User: The target is DUF3892 domain-containing protein: MNDKAKIIKVRKNAQGDITDVMLNDGNVYSVNDAVALAKDHKIEGINVGQAKNGREYLRSNPNDIQSDNLDNLPVF

The starting antibody Fv, numbered sequentially along each chain, is: VH: QVQLVQSGAEVKKPGASVKVSCKAFGYTFTGSSIHWVRQAPGQGLEWVGWIIINFGVTNYAQKFQGRVTMTRDTSISTAYMELSRLRSDDTAVYYCARRLPSQYYLDIWGQGTMVTVSS VL: DIQMTQSPSSVSASVGDRVTIACRASESIEDGVNWYQQRPGKAPQLLIYAADNLESGVPSRFSGSGSGTDFTLTINSLQPEDFATYYCQQDFDGPWTFGGGTKLEIK

A model of the two together, with the target as the first chain:
């Protein structure tokens, strides 16, 4: 199966960090679930970064499409 | 009636593998995640891992990485957990449990599958 | 990994008593705690989610509270069916982890 997931909405904590995402299947996933998907190349336009404390996080691939950038997605 | 029904008890020798099934009824299987949680006799609950049914993507507790494989067959609404190179301390009841897509908790649990590993 | 420390490990109480069970997270998990009841020989069942929300069908004598690192489950006016083991579980960050359990026994 080659249906690529796309993040369509994000949820953030008080610090502005993404805690959850909604994928185009309508389901909500924690950031840890989404990191697992991104590592397996199952989320379009997303890769995984690592913070100084070792925590993994979602990161947009470099591209010119501003509507796909995580910072520009609707919050839910 | 929403429920998860698991396969029957297994007795295995050390070094063998076991594959436990978890069949879903009464809801849209592909819209959920299935978690696997085990409980050794007289002990607490230990998370083994999860599988996102729609994508088939898994995440395992570090303790089980390399020995556990979680899969599913959406055509029969069934999730599987296979644990290899069994040891006596893998003796436990293995539960599957559903996570609803809008919530972060395990609302429906299977009845459990006793896996006994003894020489 | 986020560790969940549950106390007490066991409590002895009588029907009609009020019991409070504590759960502490090793780091802030906001309201990301769930509570499960496990009767002997049975699978766990969800009681409370997101710290203080009662699952459908759960009696109102159960309540949850807390945020951040300190959480409690309270059972008011214990009934015979409440003698079971109770587990907290954090869903804030992977891997999901459970407290060690609190066994509630009849006095």
């Amino acid at each position: 199966m080659n249906d690529k997931a796309k993040i369509i909405k994000v949820r953030k904590n008080a610090q502005g960090d993404i805690t959850d995402v909604m994928l185009n299947d309508g389901n909500v996933y924690s950031v840890n679930d989404a990191v697992a998907l991104a590592k397996d190349h199952k989320i379009e336009g997303i890769n995984v970064g690592q913070a100084k404390n070792g925590r993994e996080y979602l990161r947009s691939n470099p591209n010119d499409i501003q509507s796909d950038n995580l910072d520009n997605l609707p919050v839910f | 009636q929403v429920q998860l029904v698991q396969s029957g008890a297994e007795v295995k020798k050390p070094g063998a593998s076991v594959k436990v099934s978890c069949k879903a009824f009464g809801y849209t299987f592909t819209g959920s995640s299935i978690h696997w949680v085990r409980q050794a006799p007289g002990q607490g609950l230990e998370w083994v891992g999860w599988i996102i049914i729609n994508f088939g993507v898994t995440n395992y507790a570090q303790k089980f990485q390399g020995r556990v494989t979680m899969t599913r067959d959406t055509s029969i609404s069934t999730a599987y957990m296979e644990l290899s190179r069994l040891r006596s301390d893998d003796t436990a009841v293995y539960y599957c449990a559903r996570r609803l897509p809008s919530q972060y908790y395990l609302d429906i649990w299977g009845q459990g599958t006793m896996v006994t590993v003894s020489s | 990994d986020i560790q969940m420390t549950q106390s007490p490990s066991s409590v002895s109480a009588s029907v009609g008593d009020r019991v409070t069970i504590a759960c502490r997270a090793s780091e802030s998990i906001e309201d990301g705690v769930n509570w499960y009841q496990q009767r002997p020989g049975k699978a766990p069942q969800l009681l409370i989610y997101a710290a203080d929300n009662l699952e459908s069908g759960v009696p109102s004598r159960f309540s949850g509270s807390g945020s951040g690192t300190d959480f409690t489950l309270t059972i008011n006016s214990l009934q015979p069916e409440d003698f079971a083991t109770y587990y907290c579980q954090q869903d804030f960050d992977g891997p999901w982890t459970f407290g060690g359990g609190t066994k509630l026994e009849i006095k």

All structures and binding outcomes here are computed predictions, not measurements.

Is binding diminished by heavy-chain G to L at position 31?

Advisor: Yes, predicted binding is diminished. The glycine only grazes target N27, and with leucine the antibody cannot be placed reliably. This loop may need glycine's small size or flexibility.

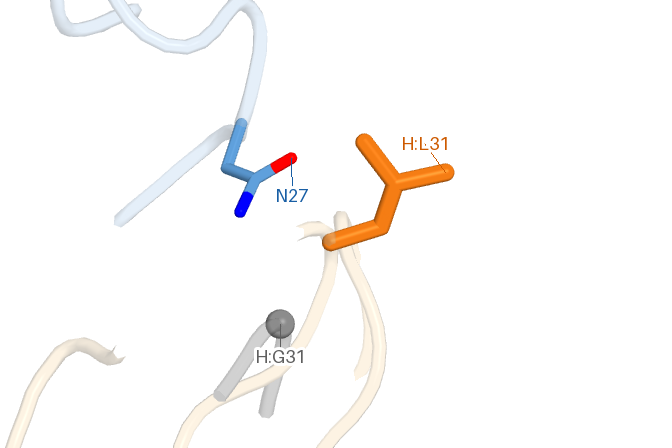
Heavy-chain G to L at position 31 near target N27, with the old side chain gray, the new one orange and target residues blue. Dashes in these pictures mark polar contacts in a single prediction; the text goes by what most predictions agree on, which may be fewer bonds.

User: Should I expect heavy-chain Y to F at position 104 to leave binding intact, or alter it?

Advisor: Expect it to worsen. The tyrosine hydrogen-bonds to target D20. Phenylalanine keeps the ring but lacks the hydroxyl, which may be why the mutant has no dependable binding mode.

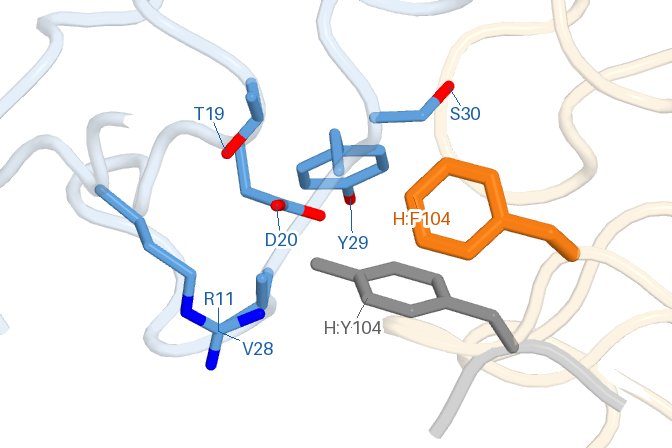
Heavy-chain Y to F at position 104, with target T19, D20 and S30.

User: How would heavy-chain V to Q at position 57, plus light-chain D to E at position 93, affect engagement?

Advisor: They greatly weaken predicted engagement. The valine rests against target A36, L37 and K42, and the aspartate forms a salt bridge with target R55. The mutant's placement is uncertain. Polar glutamine may suit that largely nonpolar patch poorly, but neither change is isolated.

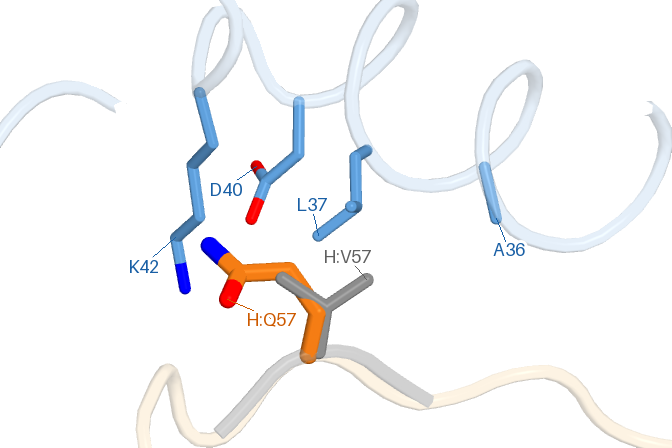
Heavy-chain V to Q at position 57, overlaid on the baseline's pose, with target A36, L37, D40 and K42.

User: Is binding diminished by heavy-chain S to A at position 33?

Advisor: No, predicted binding is enhanced, and this becomes the baseline. Neither residue keeps in touch with the target. Heavy-chain F55 gains packing against target K42, while heavy-chain W50 loses target D33 and heavy-chain Y104 loses its hydrogen bond to target D20. These shifts do not clearly explain the gain.

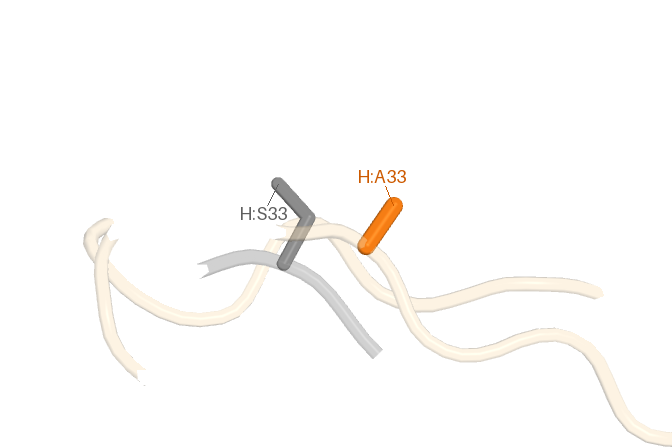
Heavy-chain S to A at position 33, with no target residue close enough to draw.

User: Would heavy-chain I to W at position 52 and N to L at position 54 leave binding intact?

Advisor: No, predicted binding is far worse. The isoleucine sits against target D33 and L37, and the asparagine hydrogen-bonds to target D25. No reliable complex emerges for the mutant. Tryptophan may crowd the site, and leucine's side chain cannot hydrogen-bond, so either could contribute.

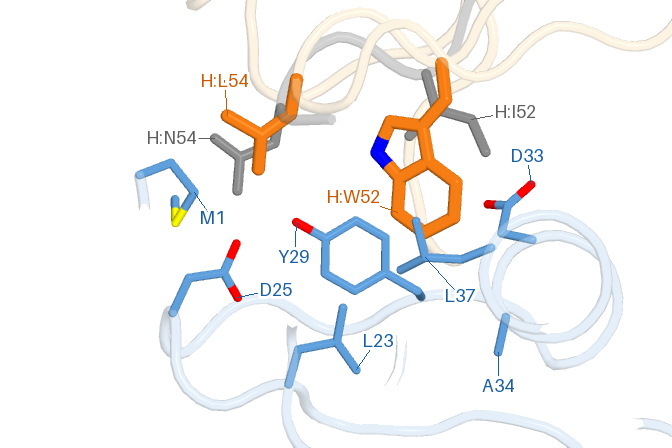
Heavy-chain I to W at position 52 and N to L at position 54, with target D25, D33 and L37.

User: How would heavy-chain I to M at position 52 affect engagement?

Advisor: It sharply weakens modelled engagement. Isoleucine's fit against target D33 and L37 gives way to an uncertain arrangement. Methionine is also hydrophobic but longer and unbranched, suggesting that shape matters here.

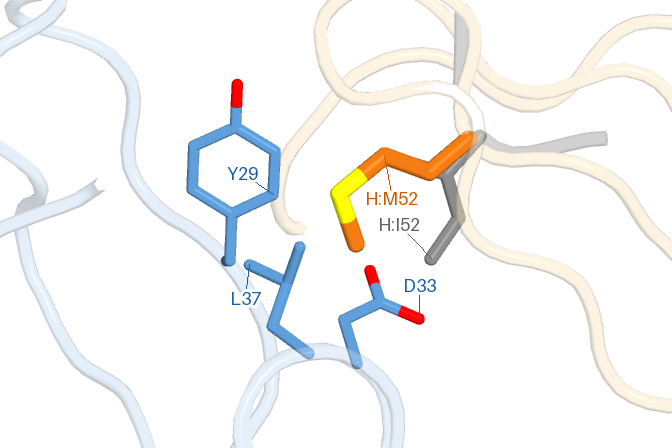
Heavy-chain I to M at position 52, with target Y29, D33 and L37.

User: Is binding diminished by heavy-chain F to I at position 55?

Advisor: Yes, predicted binding is greatly diminished. The phenylalanine nestles among target A5, L23, Y29, L37 and K42, whereas the mutant does not dock convincingly. Isoleucine probably cannot cover this mostly hydrophobic patch as a broad ring does.

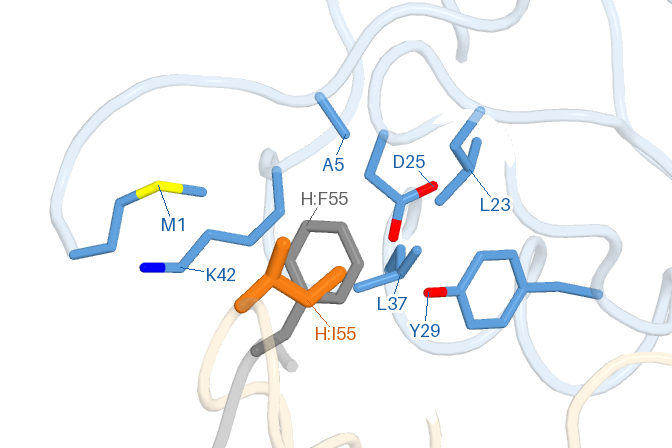
Heavy-chain F to I at position 55, with target A5, L23, Y29, L37 and K42.

User: Should I expect heavy-chain W to I at position 50 to preserve binding, or alter it?

Advisor: Expect it to become much worse. The tryptophan lies against target A36, and without it the antibody's position is unclear. The smaller isoleucine may not reach that target helix.

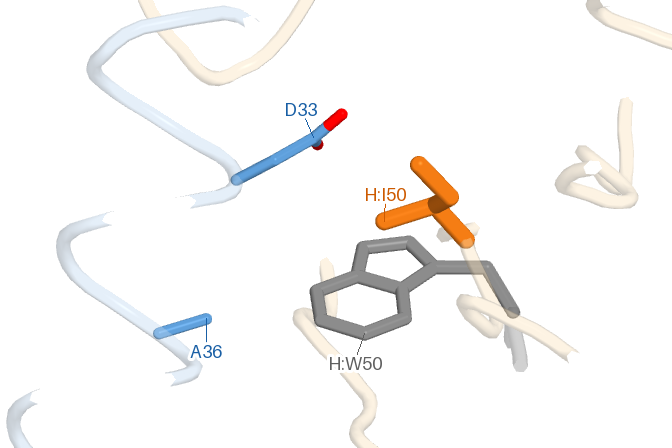
Heavy-chain W to I at position 50, with target D33 and A36.

User: How would heavy-chain P to L at position 101 affect engagement?

Advisor: It strengthens predicted engagement and joins the baseline. Proline touches target V28, while leucine lies against target N27 and Y29. Heavy-chain Y104 regains its hydrogen bond to target D20, and the backbone of light-chain F92 gains one to target N32. Leucine's reach and freer backbone may help the loop settle along the target strand.

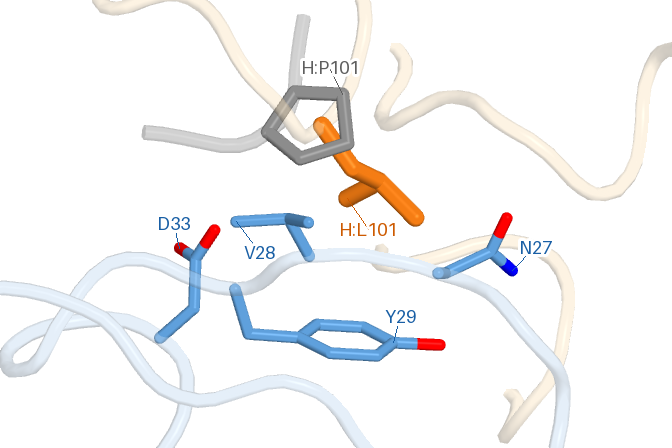
Heavy-chain P to L at position 101, with target N27, V28 and Y29.

User: Is binding diminished by heavy-chain R to K at position 99 with Y to N at position 104?

Advisor: Yes, predicted binding falls steeply. Lysine keeps arginine's salt bridge to target D33. Tyrosine hydrogen-bonds to target D20 and leans on target S30, but asparagine only brushes the latter. Light-chain F92 also loses its backbone bond to target N32. This pair alone cannot show which change is responsible.

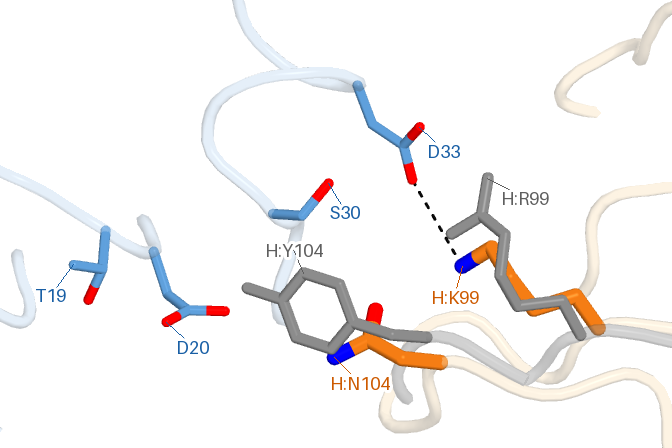
Heavy-chain R to K at position 99 and Y to N at position 104, with target D20, S30 and D33.

User: Would heavy-chain R to K at position 99 alone leave binding intact?

Advisor: No, predicted binding is again far worse, although the salt bridge to target D33 persists. Heavy-chain F55 trades target K42 for D25, heavy-chain V57 loses target A36, and heavy-chain Y104 loses its bond to target D20. Heavy-chain L101 gains a backbone hydrogen bond with target S30, and light-chain E30 a salt bridge with target R55. Charge alone seems insufficient: arginine's longer reach and flat tip may keep the interface aligned.

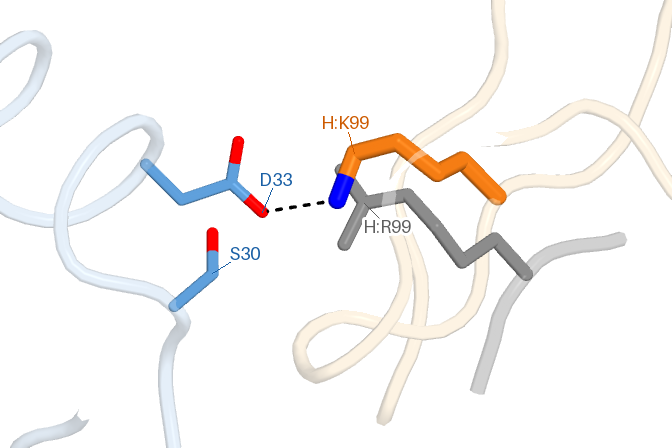
Heavy-chain R to K at position 99, with target S30 and D33.

User: How would light-chain D to S at position 93 affect engagement?

Advisor: It leaves predicted engagement about the same, so the baseline stays. The aspartate now only skims target N32, and serine makes no lasting contact. Hydrogen bonds from heavy-chain Y104 to target D20 and light-chain F92 to target N32 disappear at little apparent cost.

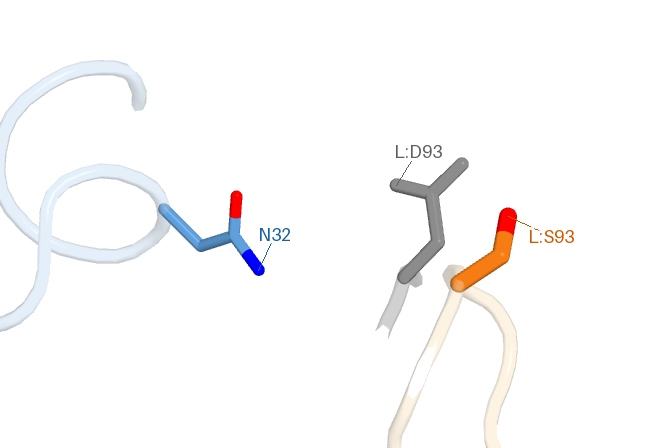
Light-chain D to S at position 93, with target N32.

User: Is binding diminished by light-chain D to S at position 91 with D to W at position 93?

Advisor: No, predicted binding is enhanced, and both changes enter the baseline. Both aspartates barely reach target N32, as does the new serine, but tryptophan lies against target G54 and R55. Heavy-chain W50 regains target D33, and heavy-chain S102 gains packing and a backbone hydrogen bond with target V28. A flat ring plausibly suits exposed glycine backbone and arginine, though neither change can take sole credit.

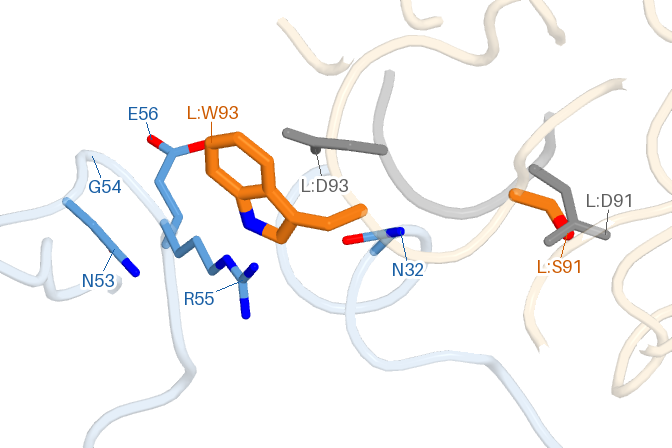
Light-chain D to S at position 91 and D to W at position 93, with target N32, G54 and R55.

User: Should I expect heavy-chain I to F at position 52 to leave binding intact, or alter it?

Advisor: Expect it to be far worse. Isoleucine fits against target D33 and L37, while the mutant yields no trustworthy complex. A rigid ring is probably a poor match for that space.

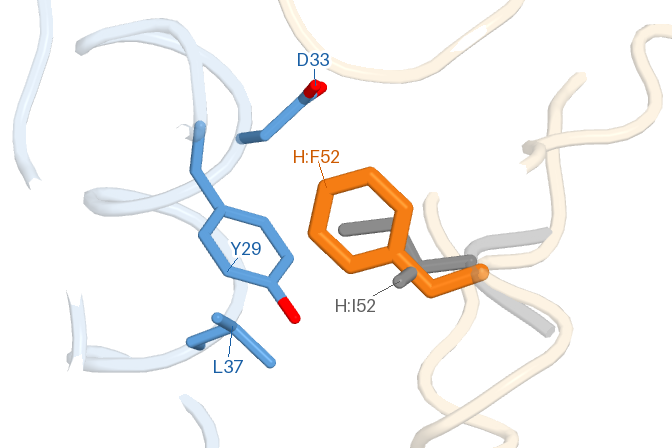
Heavy-chain I to F at position 52, with target Y29, D33 and L37.

User: How would heavy-chain S to L at position 102 affect engagement?

Advisor: It weakens modelled engagement. Leucine still touches target V28 but loses serine's backbone-to-backbone hydrogen bond with it, and heavy-chain Y104 loses its bond to the backbone of target T19. The extra bulk may push the loop out of line.

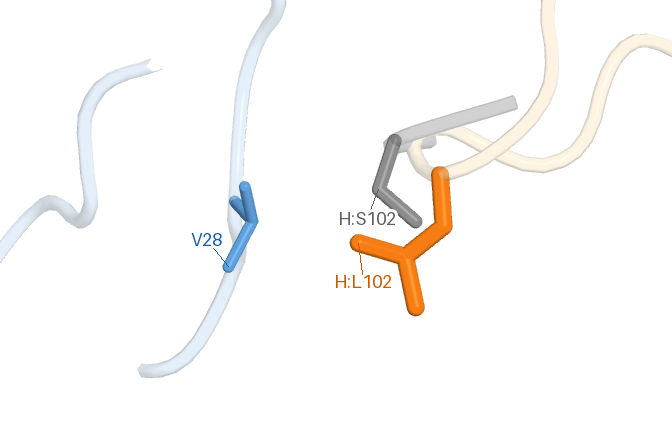
Heavy-chain S to L at position 102, with target V28.

User: Is binding diminished by heavy-chain I to A at position 52?

Advisor: Yes, predicted binding is greatly diminished. Alanine loses isoleucine's hold on target D33 and L37. Heavy-chain F55 shifts from target K42 to D25, heavy-chain V57 loses target A36, and heavy-chain Y104 loses its bond to target T19. A new backbone hydrogen bond from heavy-chain T30 to target N27 does not compensate. With smaller, larger and unbranched replacements all faring poorly, the site appears to favor isoleucine's shape.

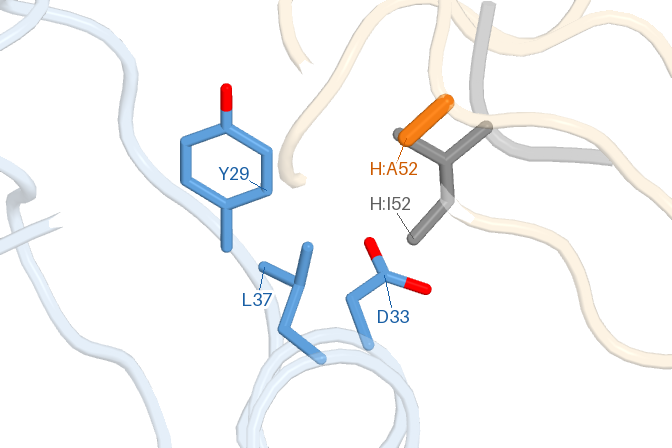
Heavy-chain I to A at position 52, with target Y29, D33 and L37.

User: Which design is best overall?

Advisor: The last baseline, predicted to bind far better than the start: VH: QVQLVQSGAEVKKPGASVKVSCKAFGYTFTGSAIHWVRQAPGQGLEWVGWIIINFGVTNYAQKFQGRVTMTRDTSISTAYMELSRLRSDDTAVYYCARRLLSQYYLDIWGQGTMVTVSS VL: DIQMTQSPSSVSASVGDRVTIACRASESIEDGVNWYQQRPGKAPQLLIYAADNLESGVPSRFSGSGSGTDFTLTINSLQPEDFATYYCQQSFWGPWTFGGGTKLEIK

It carries heavy-chain S to A at position 33 and P to L at position 101, plus light-chain D to S at position 91 and D to W at position 93. Its interface is modelled with confidence.

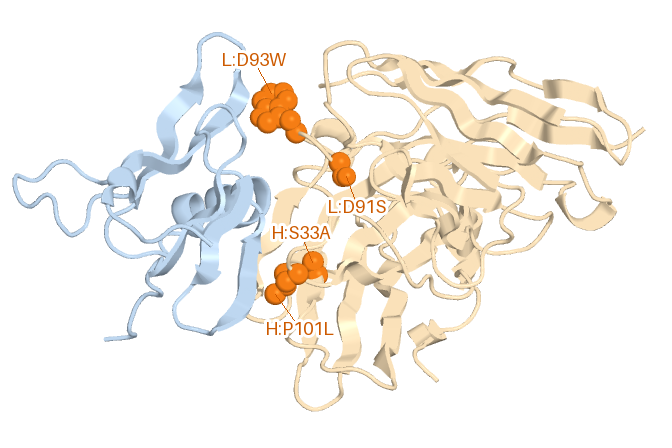
The final complex, with the target pale blue, the binder pale orange and side chains that differ from the start as orange spheres.

User: What does this target want from a binder?

Advisor: The predictions favor a closely fitted hydrophobic cluster around target A36 and L37: aromatic heavy-chain W50 and F55, with branched I52 and V57. Beside it, they favor heavy-chain R99 pairing with target D33 and heavy-chain Y104 offering its hydroxyl to target D20. Heavy-chain N54 bonds to target D25, though its separate value is untested.

Along target N27 to Y29, they favor leucine at heavy-chain position 101 and the small serine at 102. Alanine is preferred at heavy-chain position 33, and light-chain S91 and W93 are favored together, with the ring against target G54 and R55, near the salt bridge from light-chain E27.

In the heavy chain, the predictions argue against reshaping I52, replacing the rings at 50 or 55 with isoleucine, using lysine at 99, removing the hydroxyl at 104, or adding leucine's bulk at 31 or 102.